Edits to a minibinder against a Chloroflexota HTH merR-type domain-containing protein

The target is an HTH merR-type domain-containing protein from a Chloroflexota bacterium.

Target sequence: MQNRGLYIISVAAGILEMHPQTLRKYERAGFIEPPRSGAIRLYSESDIARLRLIKHFVENMGLNIPGVRLALRLTERLVDLIDHIPARGPVNQRVLREIEGMFGDLGLRVQPNQSASSPPNNERDSNESFQVFRDEVIRFITHR

Starting minibinder sequence: MTKEELREFFLRFLRRLKNPEKSKEEYLEYLLAFLYEVLKQIKDGYDPKEIEKIFKEAKKEVEK

Co-folded model of the target and the binder:
């Protein structure tokens, strides 16, 4: 039963602690496609989960819009790969080739020199940052 | 990460993927950790082409 609530932009922005214009920016970038009821954008739980992931990429990893686009694409490709892995058994060569293909995409789109110093504590506490990322991806998968 | 640290990370990742006793959920965890670390290295200025080269070398080593 998927009669979950939908959120108008002001509520979605409040939940995400984002400015509404930031949500519009991400829509223009193609990161989300909120469903519509007439002229009103209604943000689904899937949109909220996707926006939380985008927020992590921007705020915790410091990625710009092209970097977020790439990170989202790669995340979605990895999630789709999971559907093709058997419940048990070793990962096959097809999955490994797909992983290698992702590096080609990285070389074309990401700006390697965009990093200043990361926010404090990042490398030593990277397990916590990863757990936040993992939880956001799992939420994204659930609402896909 | 240094080049050697990244190489060791990739070796551990690839060996985990080859373990037939891991569940699908464990493979998801490994794939997400891999992606997250690669994105971090690129953000921190690592050349993506060098990352790819190191990954391919690690893959060859695991496959012998």

None of these binders has been made or assayed; all structures and effects on binding are predictions.

Trial 1 tests F13L, which is predicted to make little difference to binding. In the binder's first helix, F13 rests against target I99, whereas the smaller leucine finds no stable partner. That contact appears dispensable, and the starting design remains the incumbent, the best design so far.

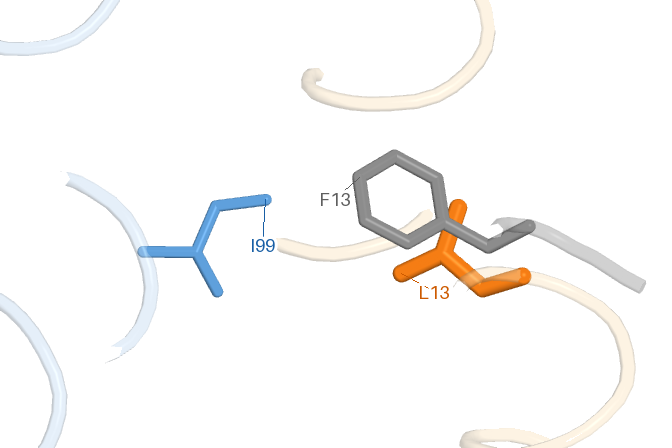
F13L beside target I99, with the old side chain in gray, the new one in orange and target residues in blue. Only one of the repeated predictions is pictured each time, with dashes for its possible hydrogen bonds; the text goes by what most predictions agree on, which may be fewer bonds.

In trial 2, F34W/I42P/G45M is expected to make the binder looser than the incumbent. On the second helix, F34 lies against target I99 and F103, and I42 against target L106 and V110; G45, in the following loop, only grazes the target. The variant cannot be placed reliably. Proline disrupts helices and tryptophan needs extra room, but no edit can be singled out.

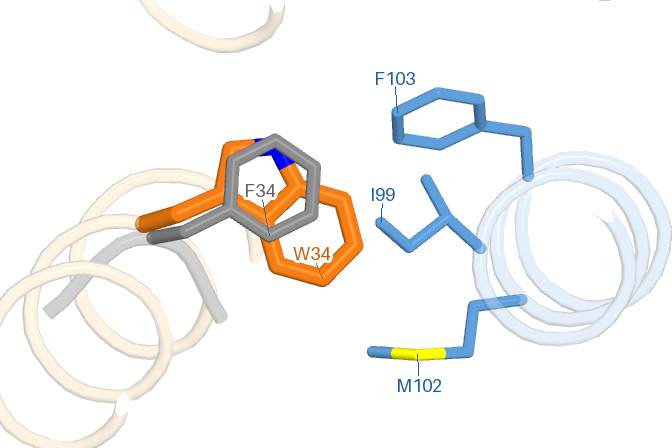
F34W with target I99, M102 and F103.

Once L17M/K43Q/K56E is introduced in trial 3, the predicted interaction weakens sharply. L17, in the first helix, meets target V91 through both packing and a backbone hydrogen bond. K43, in the second, lies against target M61 and L63, and K56, in the third, against target E100. A glutamate at 56 might repel E100, but the variant's placement is too uncertain to assign a cause.

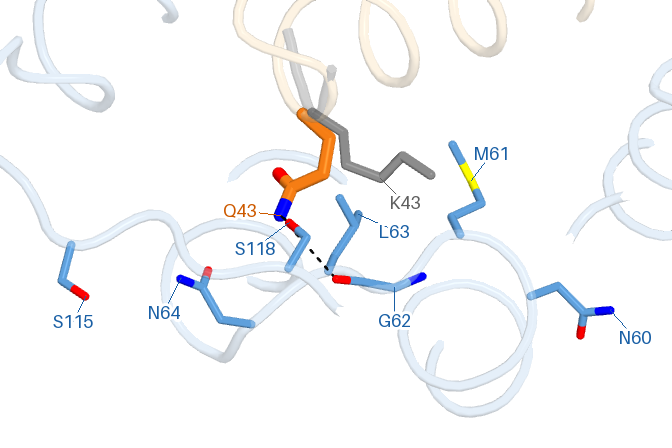
K43Q with target residues including M61, L63 and N64.

With L32R introduced in trial 4, the predicted affinity falls. From the second helix, L32 nestles among target F130, F133, R134 and V137. The variant has no dependable binding position, plausibly because arginine brings a charge into a largely hydrophobic patch, next to an arginine of the target.

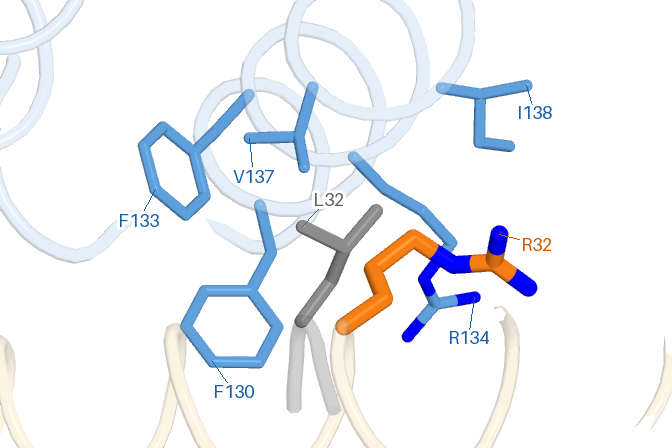
L32R with target F130, F133, R134, V137 and I138.

In trial 5, Y27I is expected to strengthen the interaction with the target. Y27, early in the second helix, touches target I85 and V91 and hydrogen bonds to the backbone of target G89. Isoleucine gives up that bond and packs chiefly on I85. A compact, branched side chain may fit beside this target loop better than a ring does. The variant becomes the incumbent.

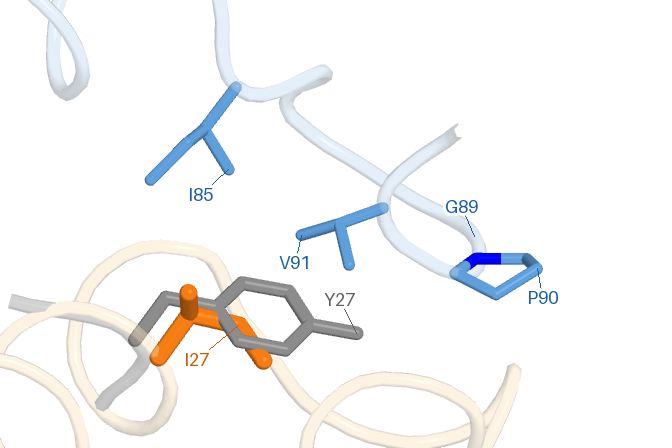
Y27I with target I85, G89, P90 and V91.

Trial 6 tests L39I, which is predicted to improve binding. L39, farther along the second helix, touches target M61 and A71. Isoleucine keeps both and also reaches target F57, L63 and F133. Since the two side chains are isomers, the gain likely comes from a shape better matched to this hydrophobic pocket. The incumbent now carries Y27I/L39I.

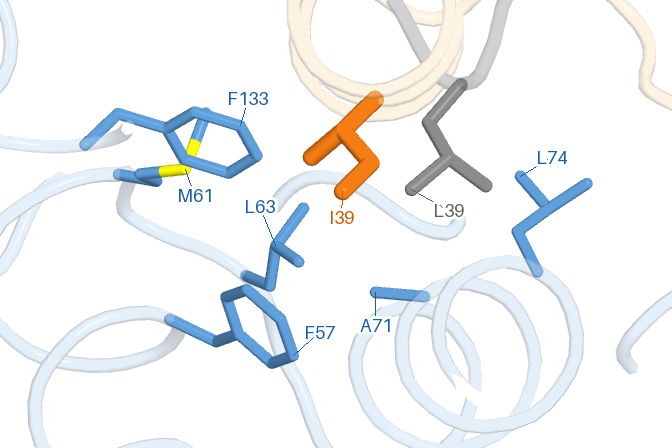
L39I with target F57, M61, L63, A71, L74 and F133.

In trial 7, K56F is expected to give a looser binder. In the incumbent, K56 on the third helix lies against target D105, while phenylalanine makes no lasting contact. The edit may trade a favorable positive charge near an acidic residue for a ring with nothing to pack on.

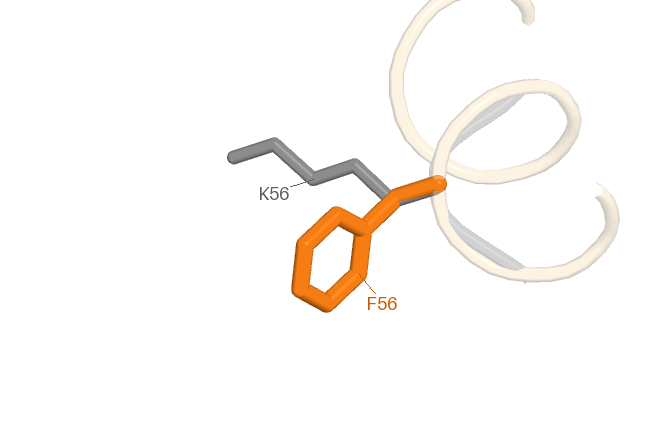
K56F, with the old binder superimposed on the new pose and no target residue near enough to draw.

Once L35Y is introduced in trial 8, the modelled interaction weakens. L35, in the middle of the second helix, sits among target L74, T75, L78, F133 and V137. Tyrosine keeps L74 and L78, loses the others and reaches target M102. The binder shifts: its K22 and K24 gain backbone hydrogen bonds to target G89 and A87, but its F34 leaves target F103 and its I39 leaves target F57 and F133. The ring is probably too bulky for this central site.

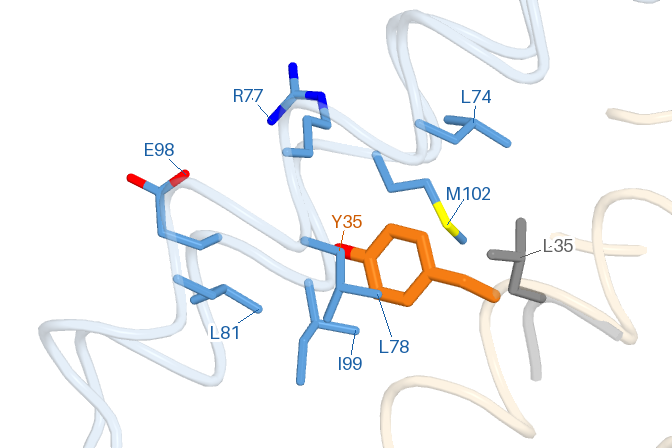
L35Y with target residues including L74, L78 and M102.

With L32H/F34Y/I42T introduced in trial 9, the predicted affinity falls steeply. All three positions are on the second helix, where L32 contacts target F130, V137 and I138, F34 contacts target F103 and L106, and I42 contacts target L70. No reliable arrangement emerges for the variant. Each edit adds polarity to a hydrophobic contact, which may be costly, but their effects cannot be separated.

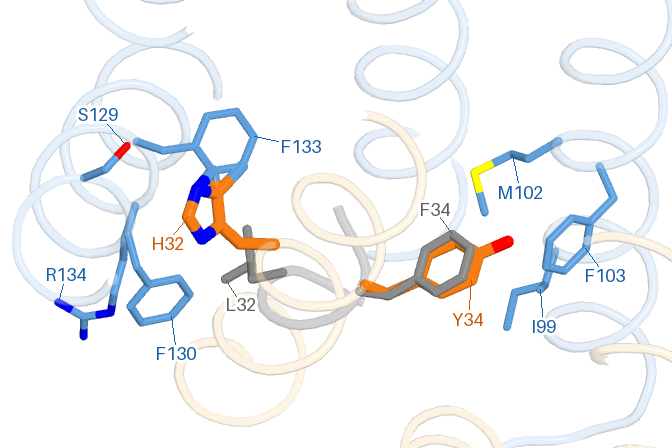
L32H and F34Y with target residues including I99, F103, F130 and F133.

In trial 10, F13Y/E21T/D44R is expected to weaken the interaction greatly. F13 lies against target F103 in the incumbent, whereas tyrosine only brushes target I99. Binder position 21, in the first loop, has no stable partner before or after. At the end of the second helix, D44 has none either, and arginine just grazes target S117. These modest changes do not account for so large a loss.

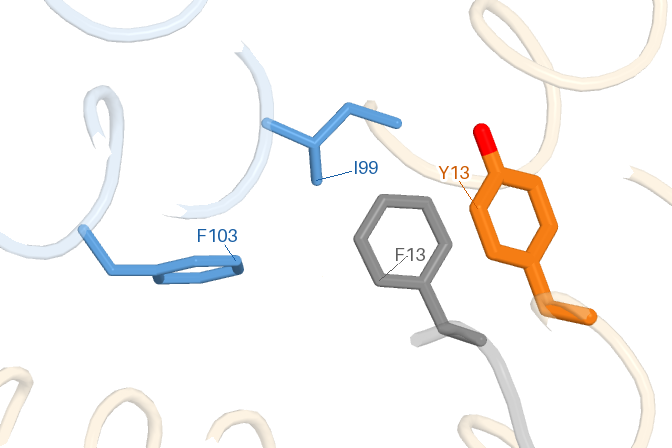
F13Y with target I99 and F103.

Trial 11 tests I27L, which is predicted to impair binding severely. In the incumbent, I27 touches both target I85 and V91, while leucine retains only V91. Hydrophobicity alone is evidently not enough here. As isoleucine also outperforms tyrosine, its branching close to the backbone may be what suits the site.

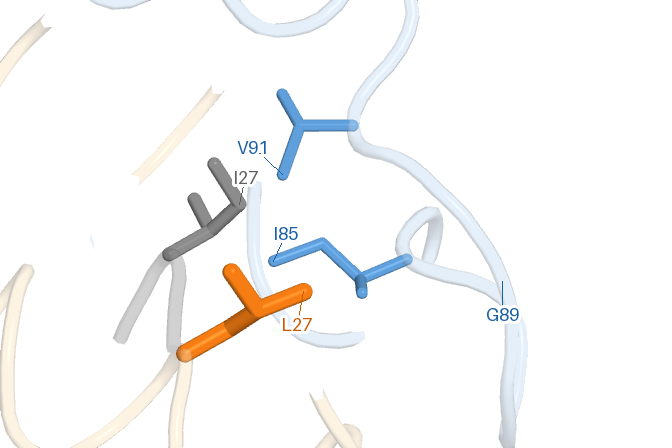
I27L with target I85, G89 and V91.

In trial 12, K49L/I51L/E52K is expected to leave the binder neither tighter nor looser. On the third helix, K49 touches target Q111, whereas leucine only skims target G107, and position 51 exchanges target L108 for F103. E52 hydrogen bonds to the target backbone at L106, G107 and L108, but sits near the like charge of target D105. Lysine loses both the bonds and the repulsion and rests on F103, while binder K24 gains a backbone bond to target A87. Gains and losses may cancel, and the incumbent stands.

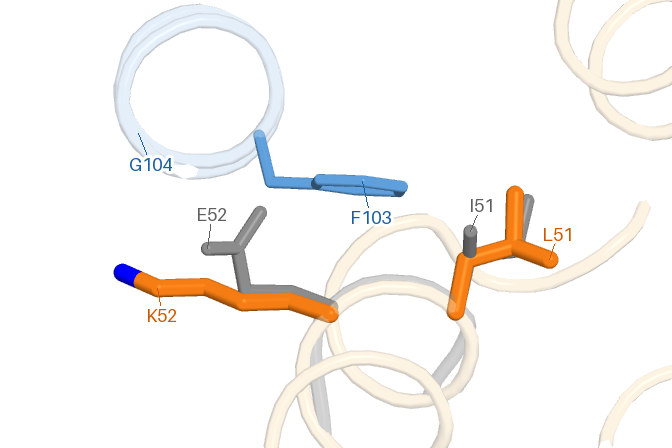
E52K and I51L with target F103 and G104, the old binder superimposed on the new pose.

Once A33E/F34Y/V38L is introduced in trial 13, the predicted interaction strengthens. All three sit on the second helix. Position 33 touches target F130 as either alanine or glutamate. F34 lies against target F103 and L106, whereas tyrosine packs on target I99 and M102 and hydrogen bonds to the I99 backbone. Position 38 moves from target L74 to M102. Elsewhere, binder K22 and K24 gain backbone bonds to target G89 and A87, and binder K43 leaves target L63.

The new packing around M102 is a plausible source of the gain, though no edit is isolated. F34Y also occurs in trial 9, so its presence does not guarantee an improvement. All three edits join the incumbent.

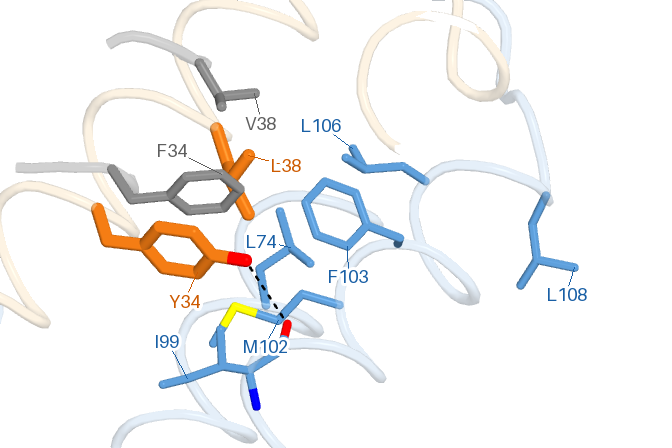
F34Y and V38L with target residues including L74, I99, M102 and F103.

With L17I/Y46M/E52K introduced in trial 14, the computed affinity falls. Isoleucine at binder position 17 preserves the packing and backbone bond with target V91, and position 52 touches target F103 before and after. Y46, in the loop after the second helix, packs on target L70 and L106 and hydrogen bonds to the L106 backbone; methionine keeps none of this. Binder Y34 and L38 also lose target M102, and binder L28 loses target I85, although a few contacts form elsewhere. The loss of Y46 may matter, but it is not tested alone.

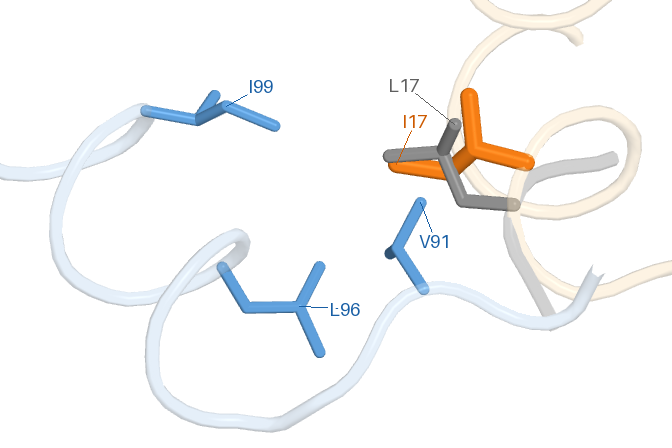
L17I with target V91, L96 and I99.

In trial 15, L32I is expected to leave the interaction essentially alone. Like leucine, isoleucine contacts target F130, V137 and I138, while exchanging target L78 for F133 and R134. This patch seems to accept either aliphatic shape, in contrast to the arginine and histidine variants. The incumbent keeps L32.

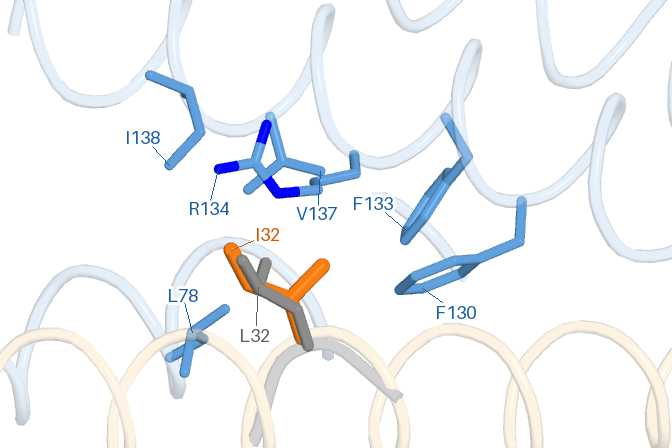
L32I with target L78, F130, F133, R134, V137 and I138.

Trial 16 tests E52K alone, which is predicted to impair binding severely. Both side chains lie against target F103, so the local contact does not explain the loss. As in trial 14, binder Y34 and L38 leave target M102 and binder L28 leaves target I85, while binder K24 gains a bond to the backbone of target I82. The edit may unsettle the wider interface. Its cost appears to depend on context, since it is smaller in trial 14 and not evident in trial 12.

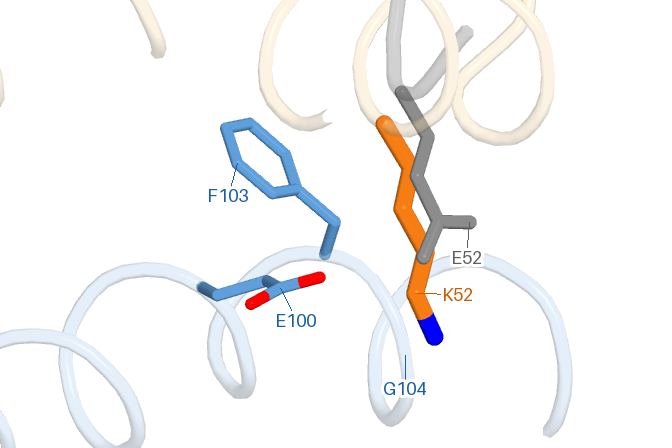
E52K with target E100, F103 and G104.

In trial 17, E29D is expected to make the binder about as tight as the incumbent. E29, on the second helix, both packs against target R134 and forms a salt bridge with it. The shorter aspartate keeps only the salt bridge, which suggests that the extra packing contributes little. The incumbent is unchanged.

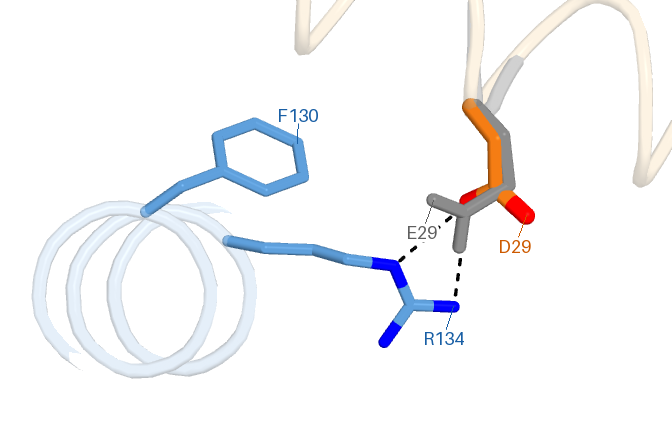
E29D with target F130 and R134.

The best design overall is that of trial 13, carrying Y27I/A33E/F34Y/V38L/L39I. It is predicted to bind far better than the starting design, and its interface is modelled with confidence.

Final minibinder sequence: MTKEELREFFLRFLRRLKNPEKSKEEILEYLLEYLYELIKQIKDGYDPKEIEKIFKEAKKEVEK

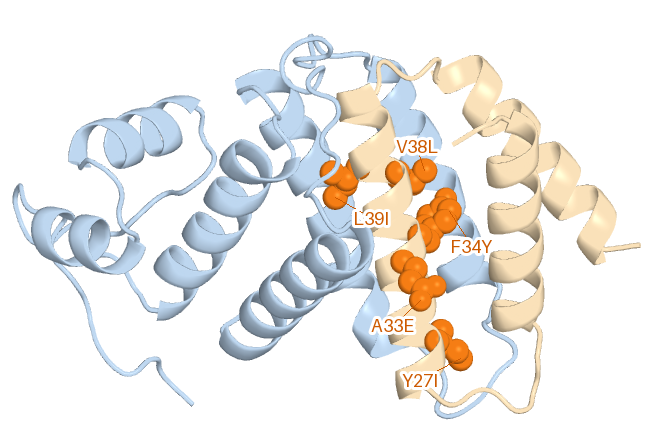
The final complex, with the target in pale blue, the binder in pale orange and the side chains that differ from the start as orange spheres.

The predictions favor a binder whose second helix presents closely fitted hydrophobic side chains to this target. Isoleucine is preferred at binder position 27, against target I85 and V91, and at 39, against target F57, M61, A71 and F133. Leucine suits position 35, among target L74, T75, L78 and F133, and either leucine or isoleucine serves at 32, beside target F130, V137 and I138. Binder Y34 and L38, facing target M102, are favored as a set with E33.

Around this core, the best model retains an acidic residue at binder position 29 for target R134, where either length serves, and binder Y46 against target L70 and L106. Binder L31, Y36 and F55 also pack on the target, and K59 pairs with target E100, but these positions are not varied. The predictions argue against leucine at 27, arginine at 32, tyrosine at 35, phenylalanine at 56 and, in the final design, lysine at 52. Proline or threonine at 42 is suspect, although each is seen only alongside other edits.